A binder for this site on an Hpt domain-containing protein from Jannaschia has to cover a stretch of leucines, isoleucines and aromatic rings while accommodating the charged side chains around it. Burying nonpolar surface generally pays, but only if the shapes fit and no charge is stranded away from water. Every structure and every effect on binding described here comes from a computer prediction, and none has been measured.

Target sequence: MTETLTLPAKTEAVEFDHDVLADLCSLHGAEIETFLTEYLLHIGRLIDRTARLLRQGDVARLERTCLDLAELSRTIGMRTVTQAAHAVRDAIAAEDPAALAACGARLVRLGHPAAIETWTVRTATTA

Starting binder: MSKEEKLEEAKKKARAYFKILGKHMSDDNKDKIIEALVEAMKFLMLFFYFIRLYFGDDDDDDDDD

Here is the predicted structure of the unmutated complex.
Amino acid sequence: MTETLTLPAKTEAVEFDHDVLADLCSLHGAEIETFLTEYLLHIGRLIDRTARLLRQGDVARLERTCLDLAELSRTIGMRTVTQAAHAVRDAIAAEDPAALAACGARLVRLGHPAAIETWTVRTATTA
Amino acid sequence: MSKEEKLEEAKKKARAYFKILGKHMSDDNKDKIIEALVEAMKFLMLFFYFIRLYFGDDDDDDDDD
Repeated sequence: MTETLTLPAKTEAVEFDHDVLADLCSLHGAEIETFLTEYLLHIGRLIDRTARLLRQGDVARLERTCLDLAELSRTIGMRTVTQAAHAVRDAIAAEDPAALAACGARLVRLGHPAAIETWTVRTATTA
Repeated sequence: MSKEEKLEEAKKKARAYFKILGKHMSDDNKDKIIEALVEAMKFLMLFFYFIRLYFGDDDDDDDDD
């Protein structure tokens, strides 16, 4: 009886698209900080809004919020957040409450400090 | 570490990594560029999270974004 139980909701690493980030650095140069500041602020607000809308059951606004979130996160290469936002939208379209609850909780958790601290770059295997 | 110290540390680390990023961009060190960028984004996102947590965000209605 000495097994350590894994927490039911594991911290998921947010993976970034290496090539997208490189393109942003090339495009924005010294302005990269300003660009990312605006996007990360907005992404964080949208994730918080997702949590609120899930509790309220406002599926229409939740779907729209996740669409916006997917677009912003894709723009800065946040692959995991983009996928999570699309999963919420898919669960809404499928009218699957269990999937919606699970995917929504995943997306909200990606905005929590525990997940943010795991942020990593998905590096392609060297060719 | 206090809440205020946590906010200050996150902001300072984010700015430090953006400065490191600029240096690596000058050196054309692609792996270091992306590594610094992700660290900068991490601490910037933490800073924004704690700002919203501690001070609230007066922009609660996202429909009017």

The binder has two helices and an aspartate-rich tail. Its second helix lies along the site, while the first touches one edge. The starting sequence is the initial working design, and each variant is made from, and compared with, the working design of the moment. Substitutions always refer to the binder.

## Variant 1: V38L

V38, on the second helix, rests against the target's strand residues F16, W119, T120 and V121. Lengthening it to leucine is predicted to impair binding. Leucine keeps the same partners, but binder K42 loses its packing with target I116 and E117, and binder I33 leaves target C25. The added bulk may disturb the helix's seating in this background.

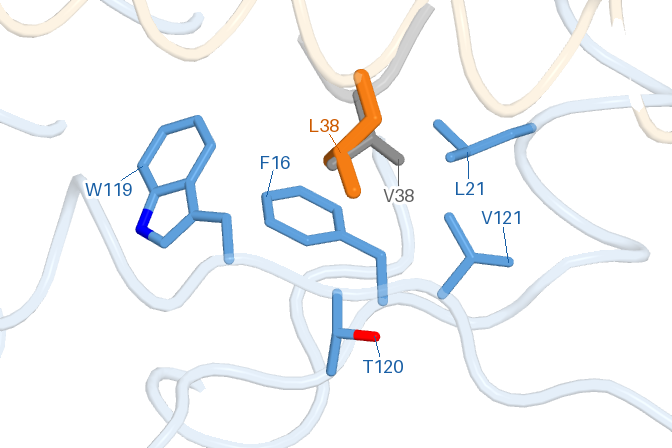
V38L beside target F16, W119, T120 and V121, with the old side chain gray, the new one orange and target residues blue. In every panel, a dashed line is a polar contact in that particular model; only those that persist from model to model count as bonds in the text.

## Variant 2: M45F

M45, further along that helix, touches target L40, I43, G44, I116 and W119. Phenylalanine is favored by the calculation and enters the working design. Its partners are unchanged, so a rigid ring probably fills the space beside target G44 better than a flexible methionine.

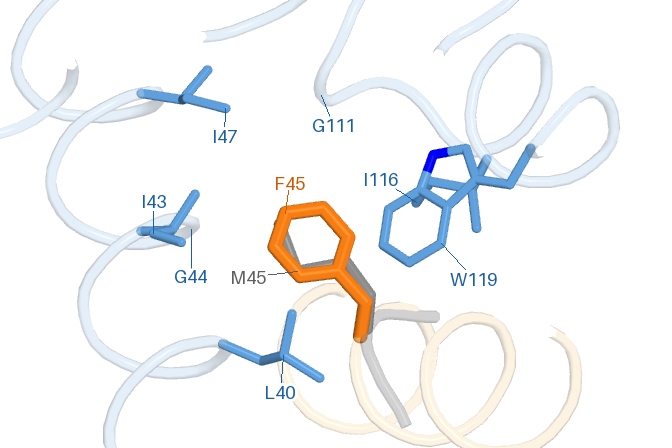
M45F among target L40, I43, G44, I116 and W119.

## Variant 3: L44T

Binder L44 lies against target T37 and L40. Threonine is predicted to be tolerated, with no clear gain, so leucine stays. The smaller, more polar side chain reaches the same residues, suggesting that this spot does not need a full leucine.

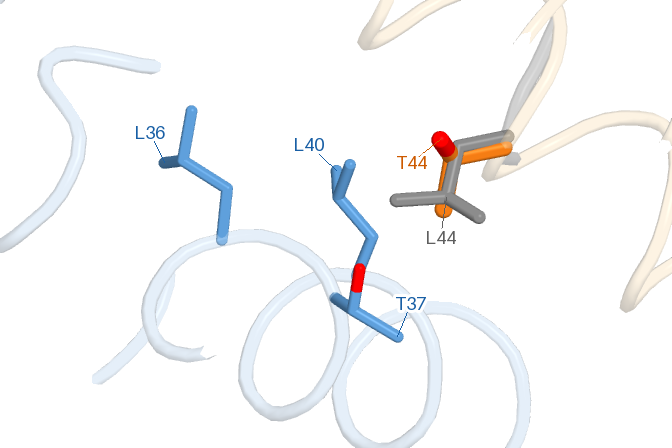
L44T near target L36, T37 and L40.

## Variant 4: L21E

The binder's L21, on the first helix, only grazes target I32. Glutamate here is predicted to be very damaging. It finds no steady partner, the binder shifts, and binder M25 and I33 lose target G29 and C25, respectively. A charge may unsettle this edge or the binder's own packing.

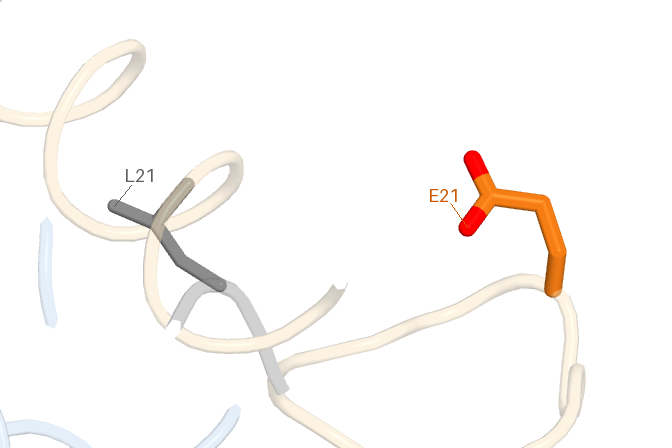
L21E, with the old binder overlaid on the new pose and no target residue near enough to draw.

## Variant 5: I34L

I34, on the second helix, nestles among target H18, L21, A22 and V121. Its isomer leucine gives a far poorer predicted binder. Contact with target V121 disappears, and binder M25 and I33 again lose target G29 and C25. Since the size is the same, isoleucine's branching close to the backbone probably matters.

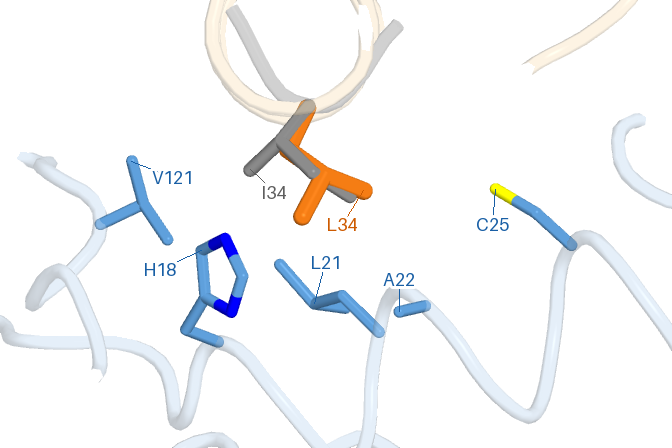
I34L among target H18, L21, A22 and V121.

## Variant 6: F18M, I33F, M41E, L46E

Binder F18 touches target E33 and L36, while binder I33 and L46 meet target C25 and P113, respectively. Binder M41 sits amid target F16, L21, L36, L40 and W119. The combination is strongly disfavored, and the calculation cannot place the binder reliably. Burying glutamate in methionine's oily pocket is a likely cause, though no substitution is isolated.

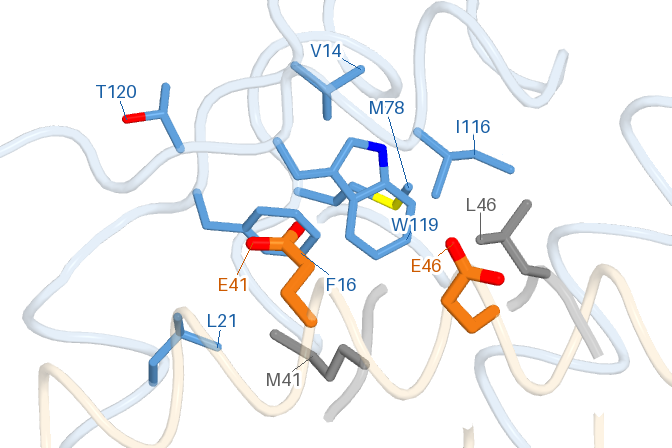
M41E and L46E overlaid on the earlier design's pose, with target F16, L21, I116 and W119.

## Variant 7: G22V, V38L, F48Q, D60F

Binder G22 has no steady target contact, and V38 now touches target W119 and V121. Binder F48 lies on target T37 and L41, and the tail's D60 on target R45. This set is predicted to improve binding, and all four substitutions are carried forward.

Binder Q48 hydrogen-bonds to the backbone of target T37 and L41 and lies against L40 and L41. Binder L38 spans target F16, W119, T120 and V121, while V22 has no steady partner and F60 only brushes target R45. The hydrogen bonds are a plausible benefit, but credit cannot be assigned. V38L was disfavored alone in variant 1, so here it either suits the new background or is outweighed.

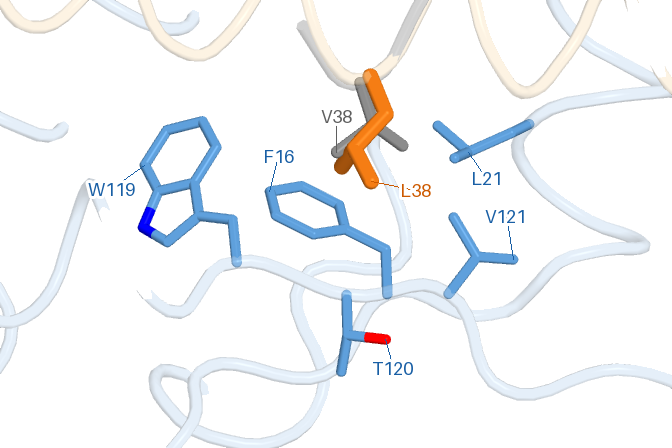
V38L beside target F16, W119, T120 and V121.

## Variant 8: L46F

Binder L46 touches target P113. Phenylalanine is predicted to impair binding severely. The ring reaches target I116 as well, but at the far end binder F18, M25 and I33 lose target L36, G29 and C25, respectively. It may act as a wedge, making a local contact at the expense of the overall fit.

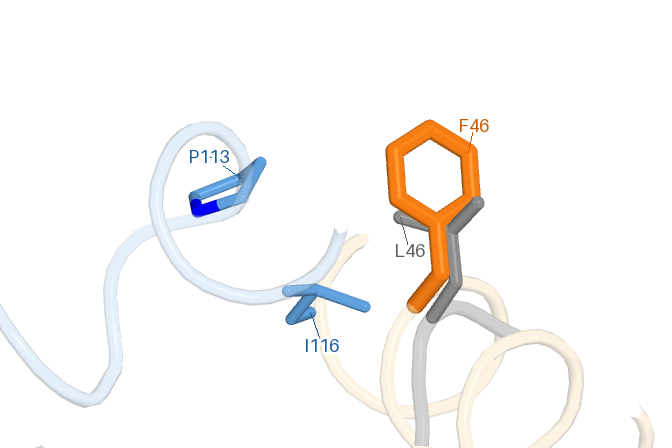
L46F beside target P113 and I116.

## Variant 9: I20L, L21V

On the first helix, I20 has no steady target contact and L21 skims target C25 and I32. The pair is predicted to be advantageous and joins the working design. Binder L20 still has no partner and V21 only grazes target I32, so the contacts do not explain the gain.

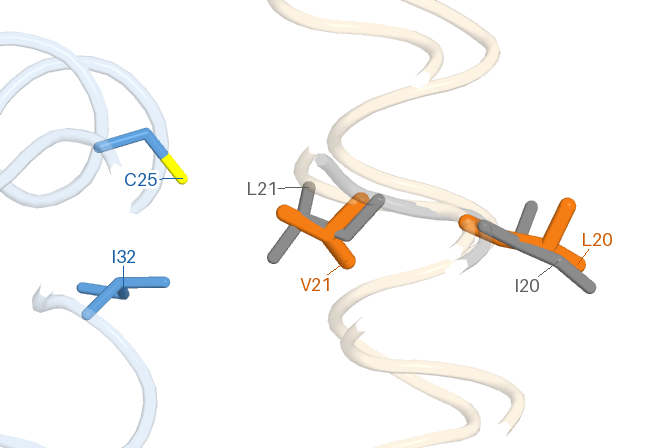
L21V and I20L, with target C25 and I32.

## Variant 10: D57E, D61S

In the tail, D57 forms a salt bridge with target R45, and D61 brushes target R52. The calculation rates the variant about level with the working design, which is kept. Binder E57 loses the bridge, and S61 lightly touches target R49 and R52. An exposed ion pair on a loop probably contributes little.

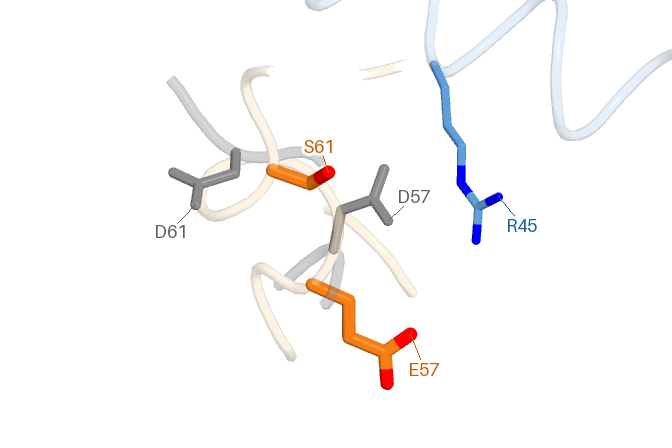
D61S and D57E, with target R45.

## Variant 11: L37K, L46K

Binder L37 lies against target L21 and L36, and binder L46 now against target I116. The lysines are predicted to be highly damaging, and no dependable binding arrangement emerges. Both put a charge against nonpolar surface, and either could be responsible.

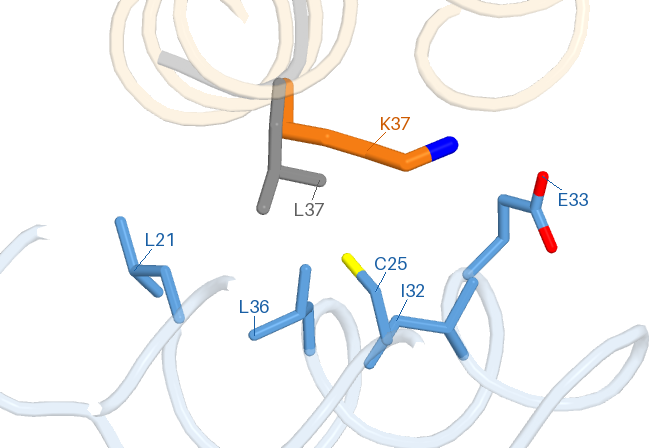
L37K among target L21, C25, I32 and L36.

## Variant 12: L37F, K42I, F45I, R52L

Binder L37 meets target L21 and L36, K42 lies along target I116 and W119, and F45 covers target L40, G44 and W119. Binder R52 touches target G44 and forms a salt bridge with D48. The result is a much poorer predicted binder whose position is uncertain. All the new residues are hydrophobic, so oiliness evidently is not enough; poor shape or the lost bridge may be at fault.

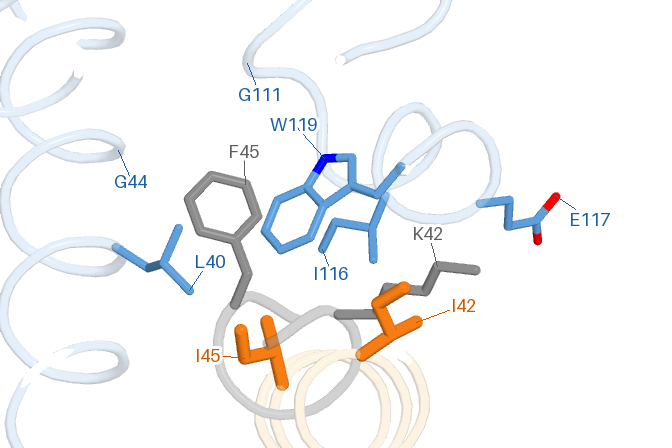
F45I and K42I near target L40, G44, I116 and W119.

## Variant 13: M25K, M41L, F45M, F60D

Binder M25 covers target C25, G29 and I32, and F60 rests on target R52. Binder M41 and F45 fill their neighboring pockets around target L40 and W119. The calculation strongly disfavors this set. Binder K25 trades its packing for a hydrogen bond to the backbone of target C25, and D60 pairs with target R45. Binder L41 loses target L21 and L40, while M45 moves from target L40 and G44 toward G111 and I116. The new polar contacts apparently cannot repay the lost packing.

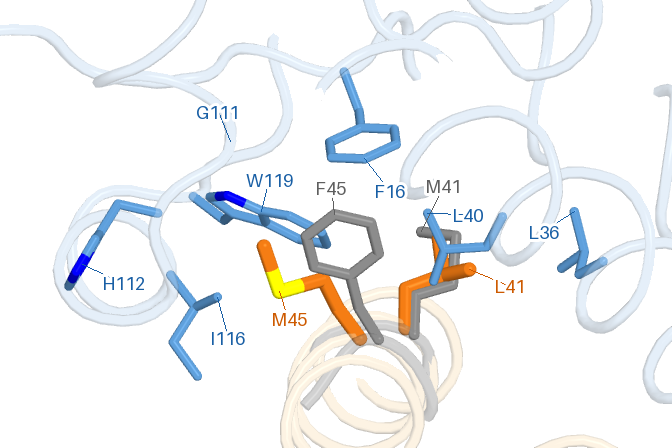
M41L and F45M among target F16, L36, L40, I116 and W119.

## Variant 14: K12R, I33A, F45Y, Q48F

Binder K12 has no steady partner, I33 touches target C25, F45 covers target L40, G44 and W119, and Q48 hydrogen-bonds to the backbone of target T37 and L41. Together the substitutions are predicted to be tolerated, and the working design stands. Binder R12 and A33 make no steady contact, and F48 packs without hydrogen bonds. Binder Y45 leaves target L40 but hydrogen-bonds to the backbone of G111, so gains and losses may cancel.

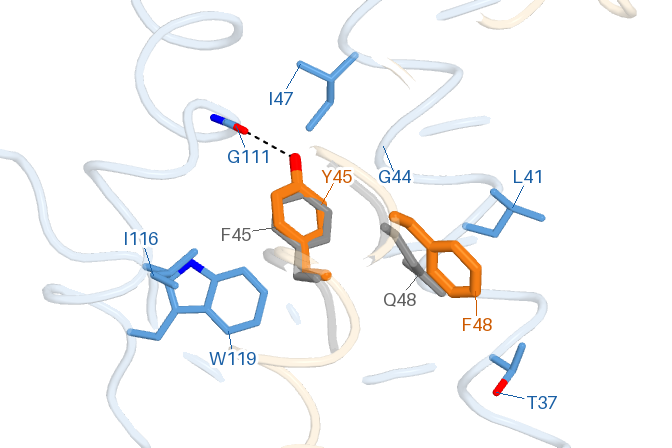
F45Y and Q48F near target T37, L41, G44, G111 and W119.

## Variant 15: V21A

Binder V21 only grazes target I32. Alanine leaves predicted binding essentially unchanged, and valine is retained. The light contact vanishes, which suggests that the effect of glutamate in variant 4 came from its charge more than from lost packing on the target.

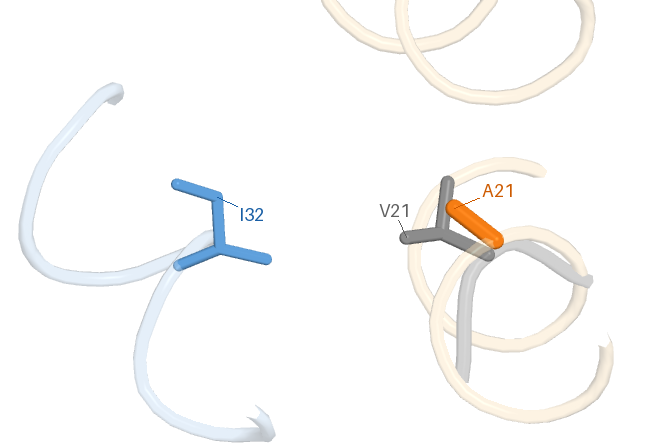
V21A near target I32.

## Variant 16: F18H, R52H

Binder F18 rests on target E33 and L36, and binder R52 pairs with target D48. The histidines are predicted to impair binding greatly. Binder H18 hydrogen-bonds to target E33 but loses L36, while H52 scarcely reaches target D48. Binder L44 also slips off target T37 and L40. Weakened anchoring at either end could explain the loss.

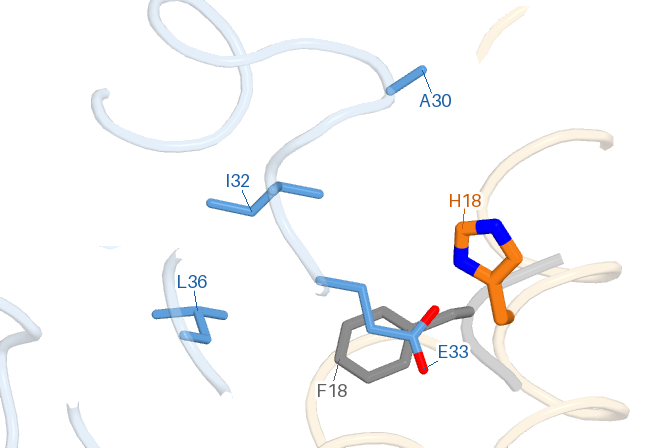
F18H near target I32, E33 and L36.

## Variant 17: L37N, L38F, L44R, R52H

Binder L37 touches target L21 and L36, L38 lies on the target's strands, L44 meets target T37 and L40, and R52 pairs with target D48. This variant is a far poorer predicted binder, with no trustworthy placement. Added polarity, crowding at the strands and a shorter side chain opposite target D48 are all possible causes.

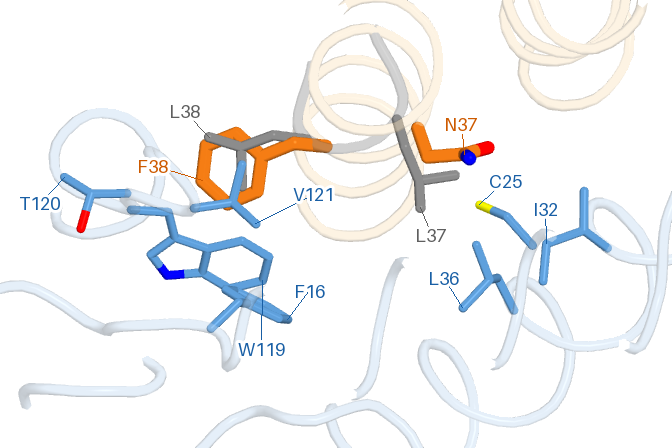
L38F and L37N among target F16, L36, W119 and V121.

## What the target asks of a binder

The best design overall is variant 9, a far better predicted binder than the start, with a confidently modelled interface. It carries I20L, L21V, G22V, V38L, M45F, F48Q and D60F.

Final binder: MSKEEKLEEAKKKARAYFKLVVKHMSDDNKDKIIEALLEAMKFLFLFQYFIRLYFGDDDFDDDDD

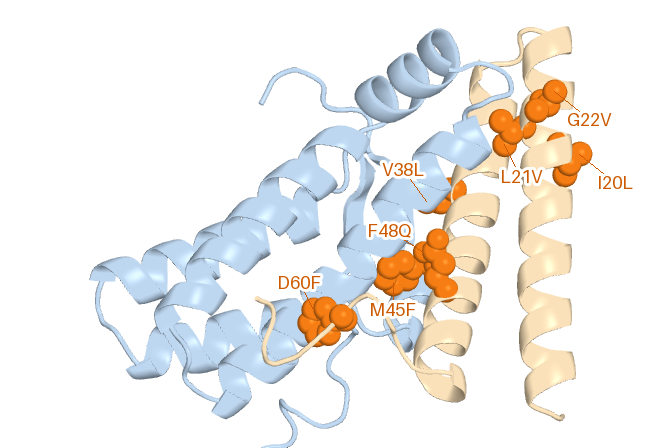
The whole final complex, with the target pale blue, the binder pale orange and side chains that differ from the start as orange spheres.

The predictions favor a helix with a closely fitted nonpolar face. The clearest preferences are isoleucine over leucine at binder position 34, beside target L21 and V121; phenylalanine over methionine at 45, over target G44 and W119; and leucine over phenylalanine at 46, near target P113 and I116. Binder L37 and M41 complete the core around target L36, though they are varied only alongside other positions, and the choice between valine and leucine at 38 may depend on context.

At the edges, the favored design keeps binder F18 and M25 for packing, Q48 for backbone hydrogen bonds and R52 opposite target D48, although none is tested alone. Binder positions 21 and 44 accept smaller uncharged residues, and the tail's D57 salt bridge appears dispensable. The calculations argue against glutamate at binder position 21, charges on the nonpolar face, and added bulk or polar contacts that come at the cost of the helix's fit.